Target, an archaeal HMA domain-containing protein: MPPERVVFAIRGLECASCAIDVGRALERIPGILEVNINYVIDKGYVEFDPARISWEVVSKALADRGYAAVRTR

Starting antibody Fv, with VH and VL each numbered sequentially: VH: QVQLVQSGAEVKKPGSSVKVSCKASGDISSDYAISWVRQAPGQGLEWMGGIKLSSGITNYAPKFQDTVTITADKSTNTVYMEMRSLRSEDTAVYYCASRPPFSPDGDYKQPWGQGTLVTVSS VL: QSALTQPASVSGSPGQSITISCTGTSSDVVNFEFVSWYQQHPGKAPKLMIFDVDERPSGVSNRFSGSKSGNTASLTISGLQVEDEADYYCSSFATNGVNRVFGGGTKLTVL

Computed backbone of the complex, before any changes:
Amino acid sequence: MPPERVVFAIRGLECASCAIDVGRALERIPGILEVNINYVIDKGYVEFDPARISWEVVSKALADRGYAAVRTR
Amino acid sequence: QVQLVQSGAEVKKPGSSVKVSCKASGDISSDYAISWVRQAPGQGLEWMGGIKLSSGITNYAPKFQDTVTITADKSTNTVYMEMRSLRSEDTAVYYCASRPPFSPDGDYKQPWGQGTLVTVSS
Amino acid sequence: QSALTQPASVSGSPGQSITISCTGTSSDVVNFEFVSWYQQHPGKAPKLMIFDVDERPSGVSNRFSGSKSGNTASLTISGLQVEDEADYYCSSFATNGVNRVFGGGTKLTVL
Repeated sequence: MPPERVVFAIRGLECASCAIDVGRALERIPGILEVNINYVIDKGYVEFDPARISWEVVSKALADRGYAAVRTR
Repeated sequence: QVQLVQSGAEVKKPGSSVKVSCKASGDISSDYAISWVRQAPGQGLEWMGGIKLSSGITNYAPKFQDTVTITADKSTNTVYMEMRSLRSEDTAVYYCASRPPFSPDGDYKQPWGQGTLVTVSS
Repeated sequence: QSALTQPASVSGSPGQSITISCTGTSSDVVNFEFVSWYQQHPGKAPKLMIFDVDERPSGVSNRFSGSKSGNTASLTISGLQVEDEADYYCSSFATNGVNRVFGGGTKLTVL
């Protein structure tokens, strides 16, 4: 299956270093290929292998860390 | 619709400080954020930093970290940018701009203030 | 030292299509998912024309379109009109997503 890309809005980013830390934490999840968390506009982007992981798993990982995320595309 | 109106032009001496205001009016949401961007005469746009109105949390470009303070007064929907230790190269038009709101069903607009000229000369 | 490189100027005749490029230098730009384009007429504040690479705000003519390929984003203006004469800036973000960056700007002249 080809990689899947998701762009999302994210709430709860309280500092620039928090955004960086959250991005690094997501990068370590098996099946994640690329992550970018943008503190300036409260958006993010993730690319993943859909055979290994889903958006719902990524969203839950963010929620477990206190960040509400909504897929926008 | 949100409108941003900035305070008037300023003439300053080197070493002094300036405080520019940016008043938001209209339908303002709690997720509203204000950025500051400057433009020296004949030059391009330069991002300085911004503030998230709901939390009061600020973020600065490294170049401005030590000389710029951005604050907000939520009771008047006004954001301030204060720049200290002014030099002649700080002569520029200073703009405030909103962070683009996300709207899955509606218009996506980014209002800008009219700009405030700050001239720093002896 | 801009992390985003634009041509200094571009020109075209009314009715033509033109394209303005915005290229990330090496490691200073993480990706182009959030590229924006701004139009600025003399003495006026910038106006957002394109966000998220190819999205148009309401009220922006469909003559304006955006795209990307690799480390290059493009703004295309079709059916060029005299009022399109302005400066155009691309914008993206520094490597870690915490600072906004603007390109140096492109002056569009309509002959």

Every structure and outcome here was computed, and none was measured.

## Mutant 1: VL F93N

VL F93N, in CDR-L3, gave a large predicted loss against the starting design. The phenylalanine had rested against target Asn38, Val40 and Ile41. Asparagine kept only Asn38, adding a hydrogen bond to it. New contacts formed elsewhere, but apparently could not make up for leaving two hydrophobic side chains.

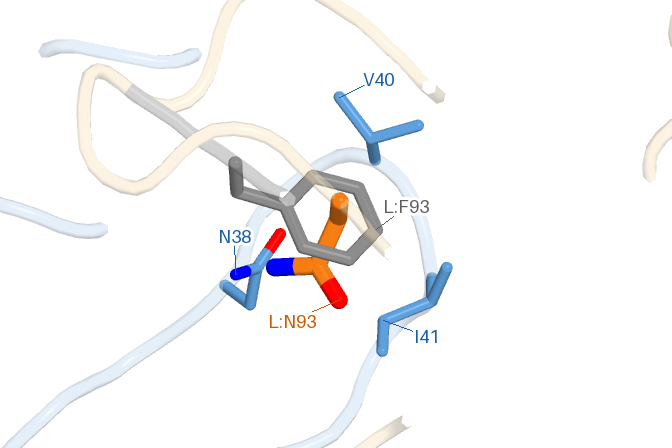
VL F93N beside target Asn38, Val40 and Ile41, with the old side chain gray, the new one orange and target residues blue. In every panel, a dashed line is a polar contact in that particular model; the text follows the consensus of the predictions, so the two can differ.

## Mutant 2: VL F93I

VL F93I was disfavored by the calculation, though less severely. Isoleucine reached the same target residues as phenylalanine, while VL Val98 lost target Ile20. Hydrophobic character seemed to help here, with an aromatic ring fitting best.

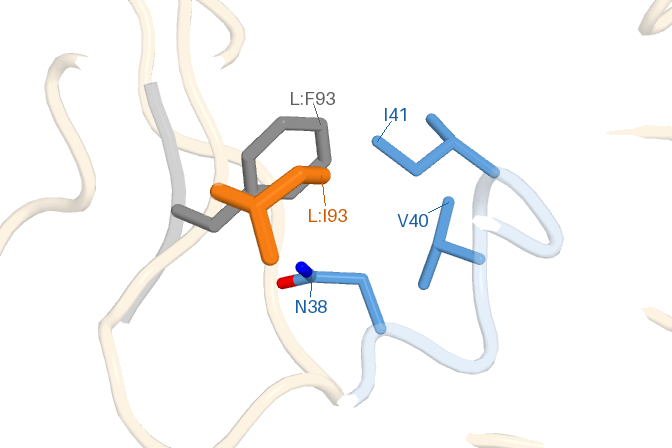
VL F93I beside target Asn38, Val40 and Ile41.

## Mutant 3: VH Y108N

The predicted effect of VH Y108N, in CDR-H3, was negative. Tyrosine had only grazed target Lys43, and asparagine made no lasting contact. Direct contacts explained little, so the larger side chain may have supported the loop.

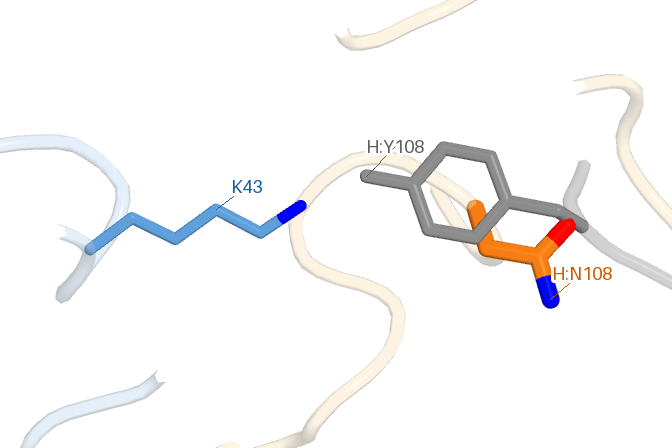
VH Y108N near target Lys43.

## Mutant 4: VL D52S and E55D

Together, VL D52S and E55D in CDR-L2 were expected to reduce affinity sharply. VL Asp52 and Glu55 had formed salt bridges with target Lys43 and Arg73, respectively, and the mutant could not be placed reliably. Removing one acid and shortening the other probably disrupted this pairing, though their effects could not be separated.

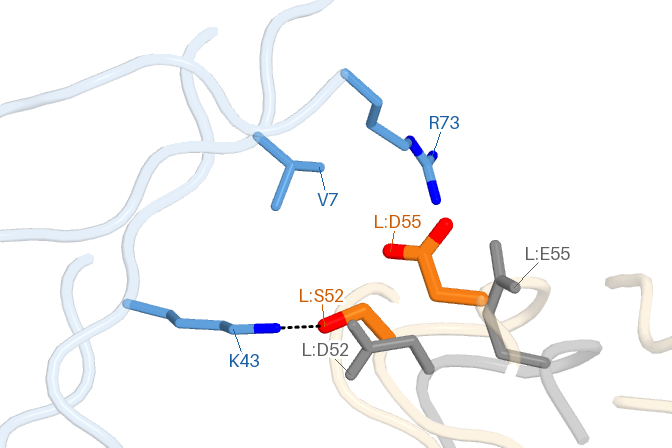
VL D52S and E55D with target Val7, Lys43 and Arg73.

## Mutant 5: VL F34Y and D54Y

VL F34Y in CDR-L1, with D54Y in CDR-L2, produced a predicted loss. VL Tyr34 gained a hydrogen bond to target Asn36 but left Val7. VL Tyr54 lay against target Arg73 where aspartate had made a salt bridge, and packing around target Tyr39 thinned. Either mutation could have been responsible.

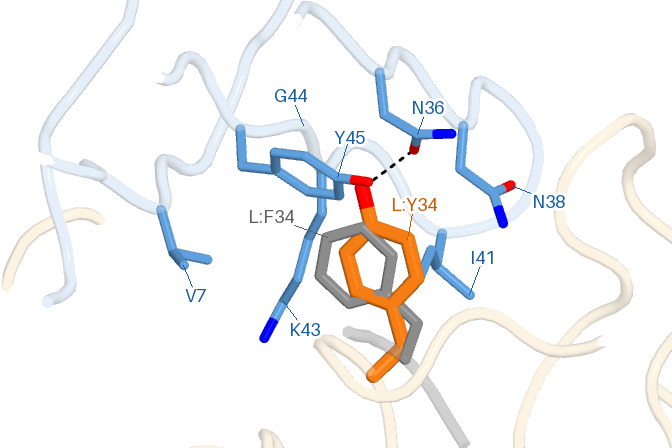
VL F34Y among target Val7, Asn36, Ile41 and Tyr45.

## Mutant 6: VL V98Q and N99T

VL V98Q and N99T, both in CDR-L3, produced a predicted gain over the starting design and were carried forward. VL Val98 had touched target Ala16 and Ile20, whereas glutamine stayed against Ala16 and hydrogen-bonded to its backbone. VL position 99 only brushed target Val40 before and after, and VL Asn31 gained a hydrogen bond to target Asn36. The backbone bond plausibly helped, but neither mutation was tested alone.

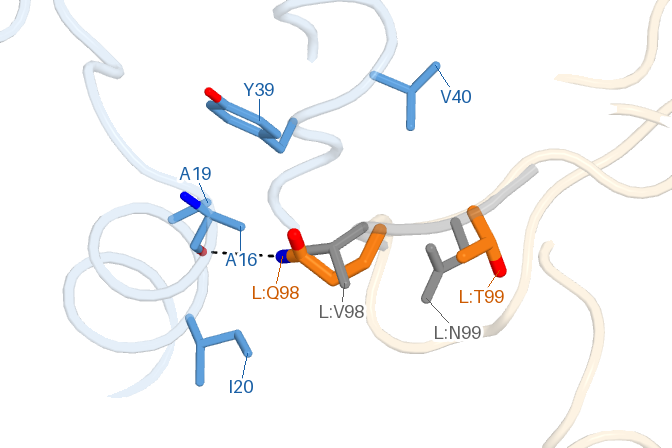
VL V98Q and N99T with target Ala16, Ile20 and Val40.

## Mutant 7: VH Y108L

VH Y108L was predicted to be about level with the best design so far and was not kept. Leucine gave up the marginal contact with target Lys43. Because asparagine had also lost it and fared worse, nonpolar bulk probably mattered more than that contact.

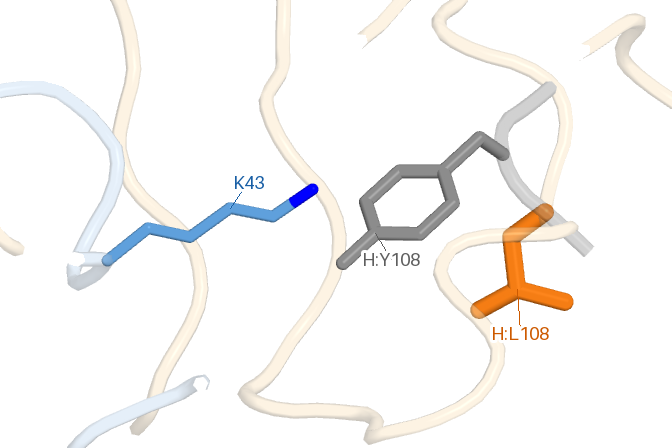
VH Y108L near target Lys43.

## Mutant 8: VH K52Y and VL T95H

The calculation strongly disfavored VH K52Y in CDR-H2 combined with VL T95H in CDR-L3. Tyrosine kept the lysine's hydrogen bond to the target Tyr39 backbone and added one to that of Leu13, but the salt bridge with target Asp42 became a hydrogen bond. Histidine lost the threonine's backbone bond to target Asn36. The missing charge was a plausible cause, although either mutation could have contributed.

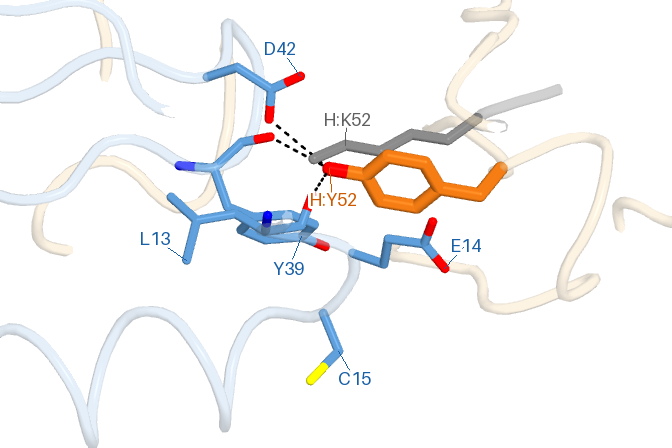
VH K52Y with target Leu13, Tyr39 and Asp42.

## Mutant 9: VL F34I

For VL F34I, the predicted effect was strongly negative. Phenylalanine had nestled among target Val7, Asn38, Ile41, Lys43, Gly44 and Tyr45, and isoleucine yielded no trustworthy model of the complex. A smaller, branched side chain probably could not cover this face of the sheet as a flat ring did.

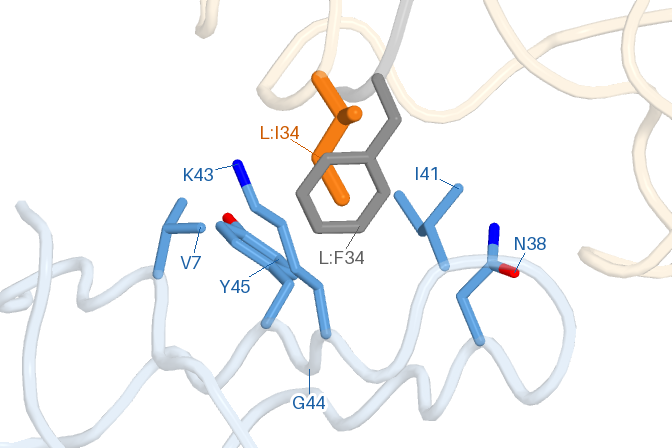
VL F34I among target Val7, Asn38, Ile41, Lys43 and Tyr45.

## Mutant 10: VL N96Y

VL N96Y, in CDR-L3, left predicted affinity essentially unchanged and was set aside. Asparagine had skimmed target Ile37, and tyrosine found no stable partner. A new hydrogen bond from VL Gln98 to the target Ile37 backbone may have offset the one lost between VL Thr95 and target Asn36.

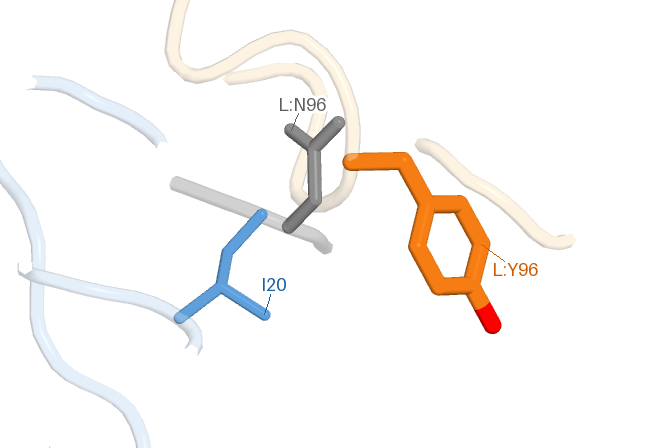
VL N96Y shown with target Ile20.

## Mutant 11: VH I57S

VH I57S, in CDR-H2, was expected to enhance affinity and joined the best design so far. Isoleucine had simply leaned on target Glu14, while serine hydrogen-bonded to that residue's backbone and to target Tyr39. VH Ser54 and Ser55 also engaged Glu14, although VH Asp31 lost its salt bridge with target Arg11. A small polar residue seemed to let the loops meet more closely.

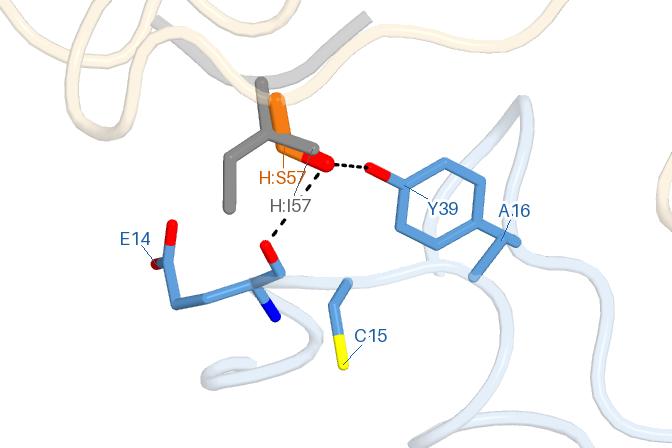
VH I57S with target Glu14, Cys15, Ala16 and Tyr39.

## Mutant 12: VH F102Y

VH F102Y, in CDR-H3, was favored by the calculation and retained. The ring kept target Ala9 and Val70 while exchanging Ile10 and Arg11 for Thr72. The hydroxyl made no hydrogen bond to the target, and VH Arg99 lost one to the target Val40 backbone, so the contacts did not clearly explain the gain.

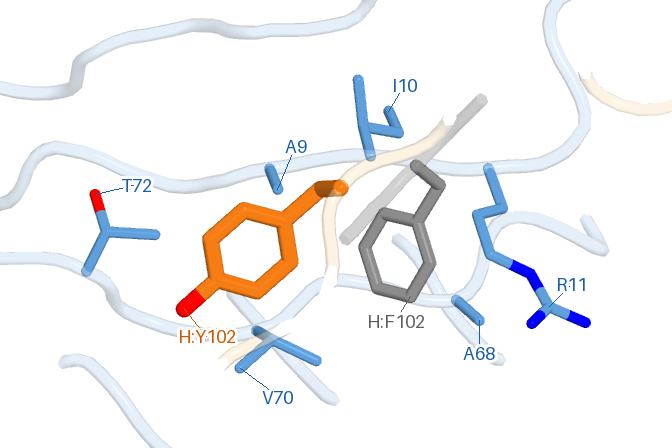
VH F102Y with target Ala9, Ile10, Arg11, Val70 and Thr72.

## Mutant 13: VH Y102G

VH Y102G brought a predicted loss relative to the best design so far. Tyrosine had covered target Ala9, Val70 and Thr72, but glycine scarcely reached Ala9 and Lys43. The lost packing, and perhaps a more flexible loop, could account for this.

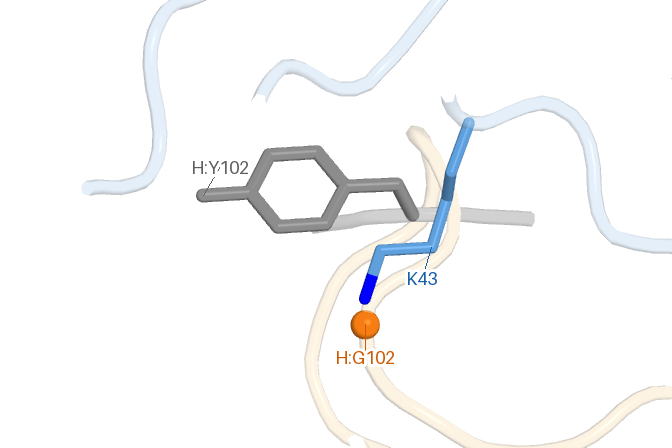
VH Y102G near target Lys43, with the old binder overlaid on the new pose.

## Mutant 14: VL N31D

The predicted effect of VL N31D, in CDR-L1, was neutral, so asparagine stayed. Its hydrogen bond to target Tyr45 became a glancing contact with aspartate, and VL Thr95 lost its backbone bond to target Asn36. Neither bond appeared essential.

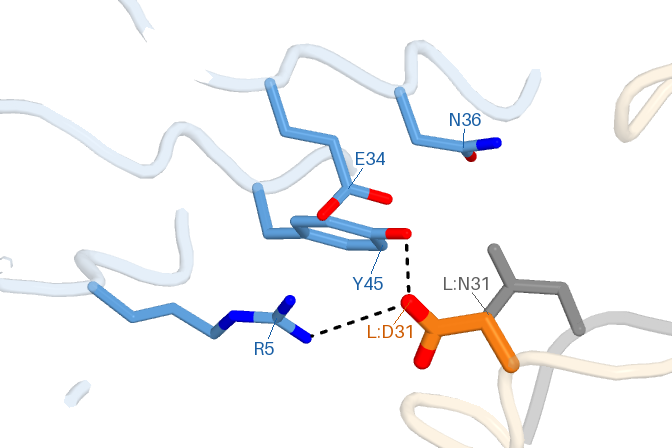
VL N31D with target Arg5, Glu34, Asn36 and Tyr45.

## Mutant 15: VH S57L

VH S57L was expected to reduce affinity. Leucine rested on target Glu14, much as the original isoleucine had, and gave up serine's hydrogen bonds to Glu14 and Tyr39. VH Lys52 also lost its bond to the target Leu13 backbone. This supported the inference that the site suited a small hydrogen-bonding residue.

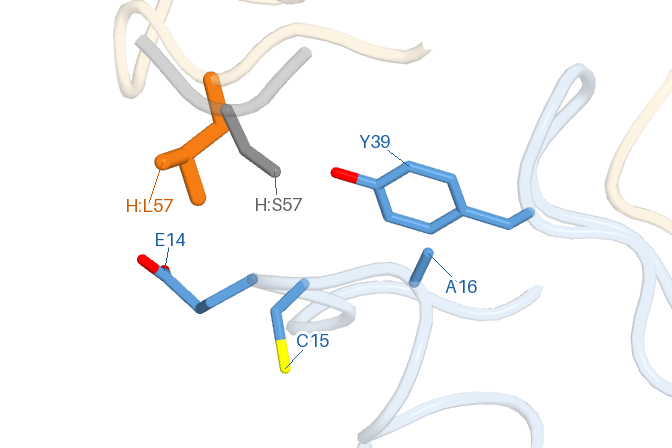
VH S57L with target Glu14, Cys15, Ala16 and Tyr39.

## Mutant 16: VL N31D and N96D

VL N31D with N96D made no appreciable difference to the prediction, and neither was adopted. VL position 31 again lost its hydrogen bond to target Tyr45, while VL position 96 remained at the fringe of target Ile37. Both seemed peripheral enough to tolerate a negative charge.

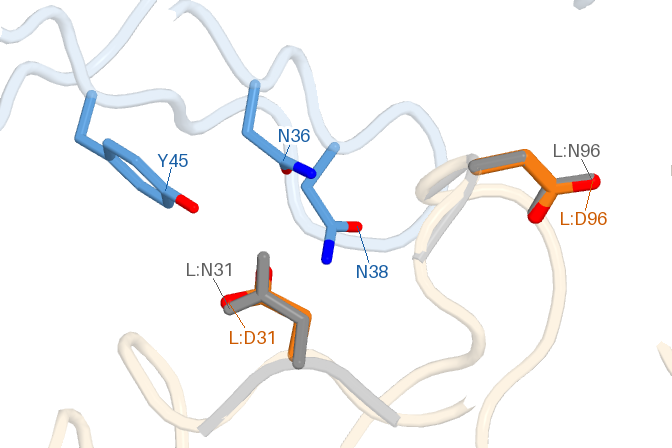
VL N31D and N96D with target Asn36, Asn38 and Tyr45.

## The best design and the target's preferences

The best design overall carried VH I57S and F102Y with VL V98Q and N99T: VH: QVQLVQSGAEVKKPGSSVKVSCKASGDISSDYAISWVRQAPGQGLEWMGGIKLSSGSTNYAPKFQDTVTITADKSTNTVYMEMRSLRSEDTAVYYCASRPPYSPDGDYKQPWGQGTLVTVSS VL: QSALTQPASVSGSPGQSITISCTGTSSDVVNFEFVSWYQQHPGKAPKLMIFDVDERPSGVSNRFSGSKSGNTASLTISGLQVEDEADYYCSSFATNGQTRVFGGGTKLTVL

It showed a large predicted gain over the start, and its interface was modelled with confidence.

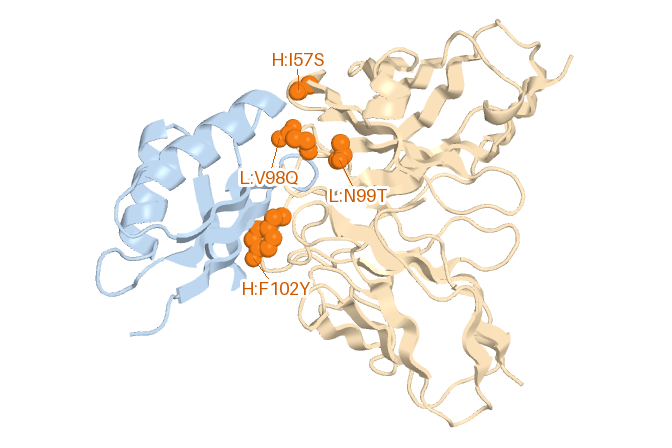
The final complex, with the target pale blue, the binder pale orange and side chains that differ from the start as orange spheres.

The predictions favored phenylalanine at VL 34 and VL 93, covering the target surface around Asn38 and Ile41. They also favored a ring at VH 102, preferably tyrosine, against target Ala9, Val70 and Thr72. Near the backbone of target Glu14 and Ala16, hydrogen-bonding side chains were preferred: serine at VH 57 and glutamine at VL 98, the latter tested only with VL Thr99.

The favored designs kept VH Lys52 and Arg99 paired with target Asp42, and VL Asp52, Asp54 and Glu55 facing target Lys43 and Arg73. Support for these charges came only from modelled contacts and double mutants.

The calculations argued against disturbing those pairs, removing the interface rings, placing a bulky aliphatic residue at VH 57, or using asparagine at VH 108, where tyrosine and leucine both served. VL 31 and VL 96 tolerated the mutations tried but offered no predicted gain.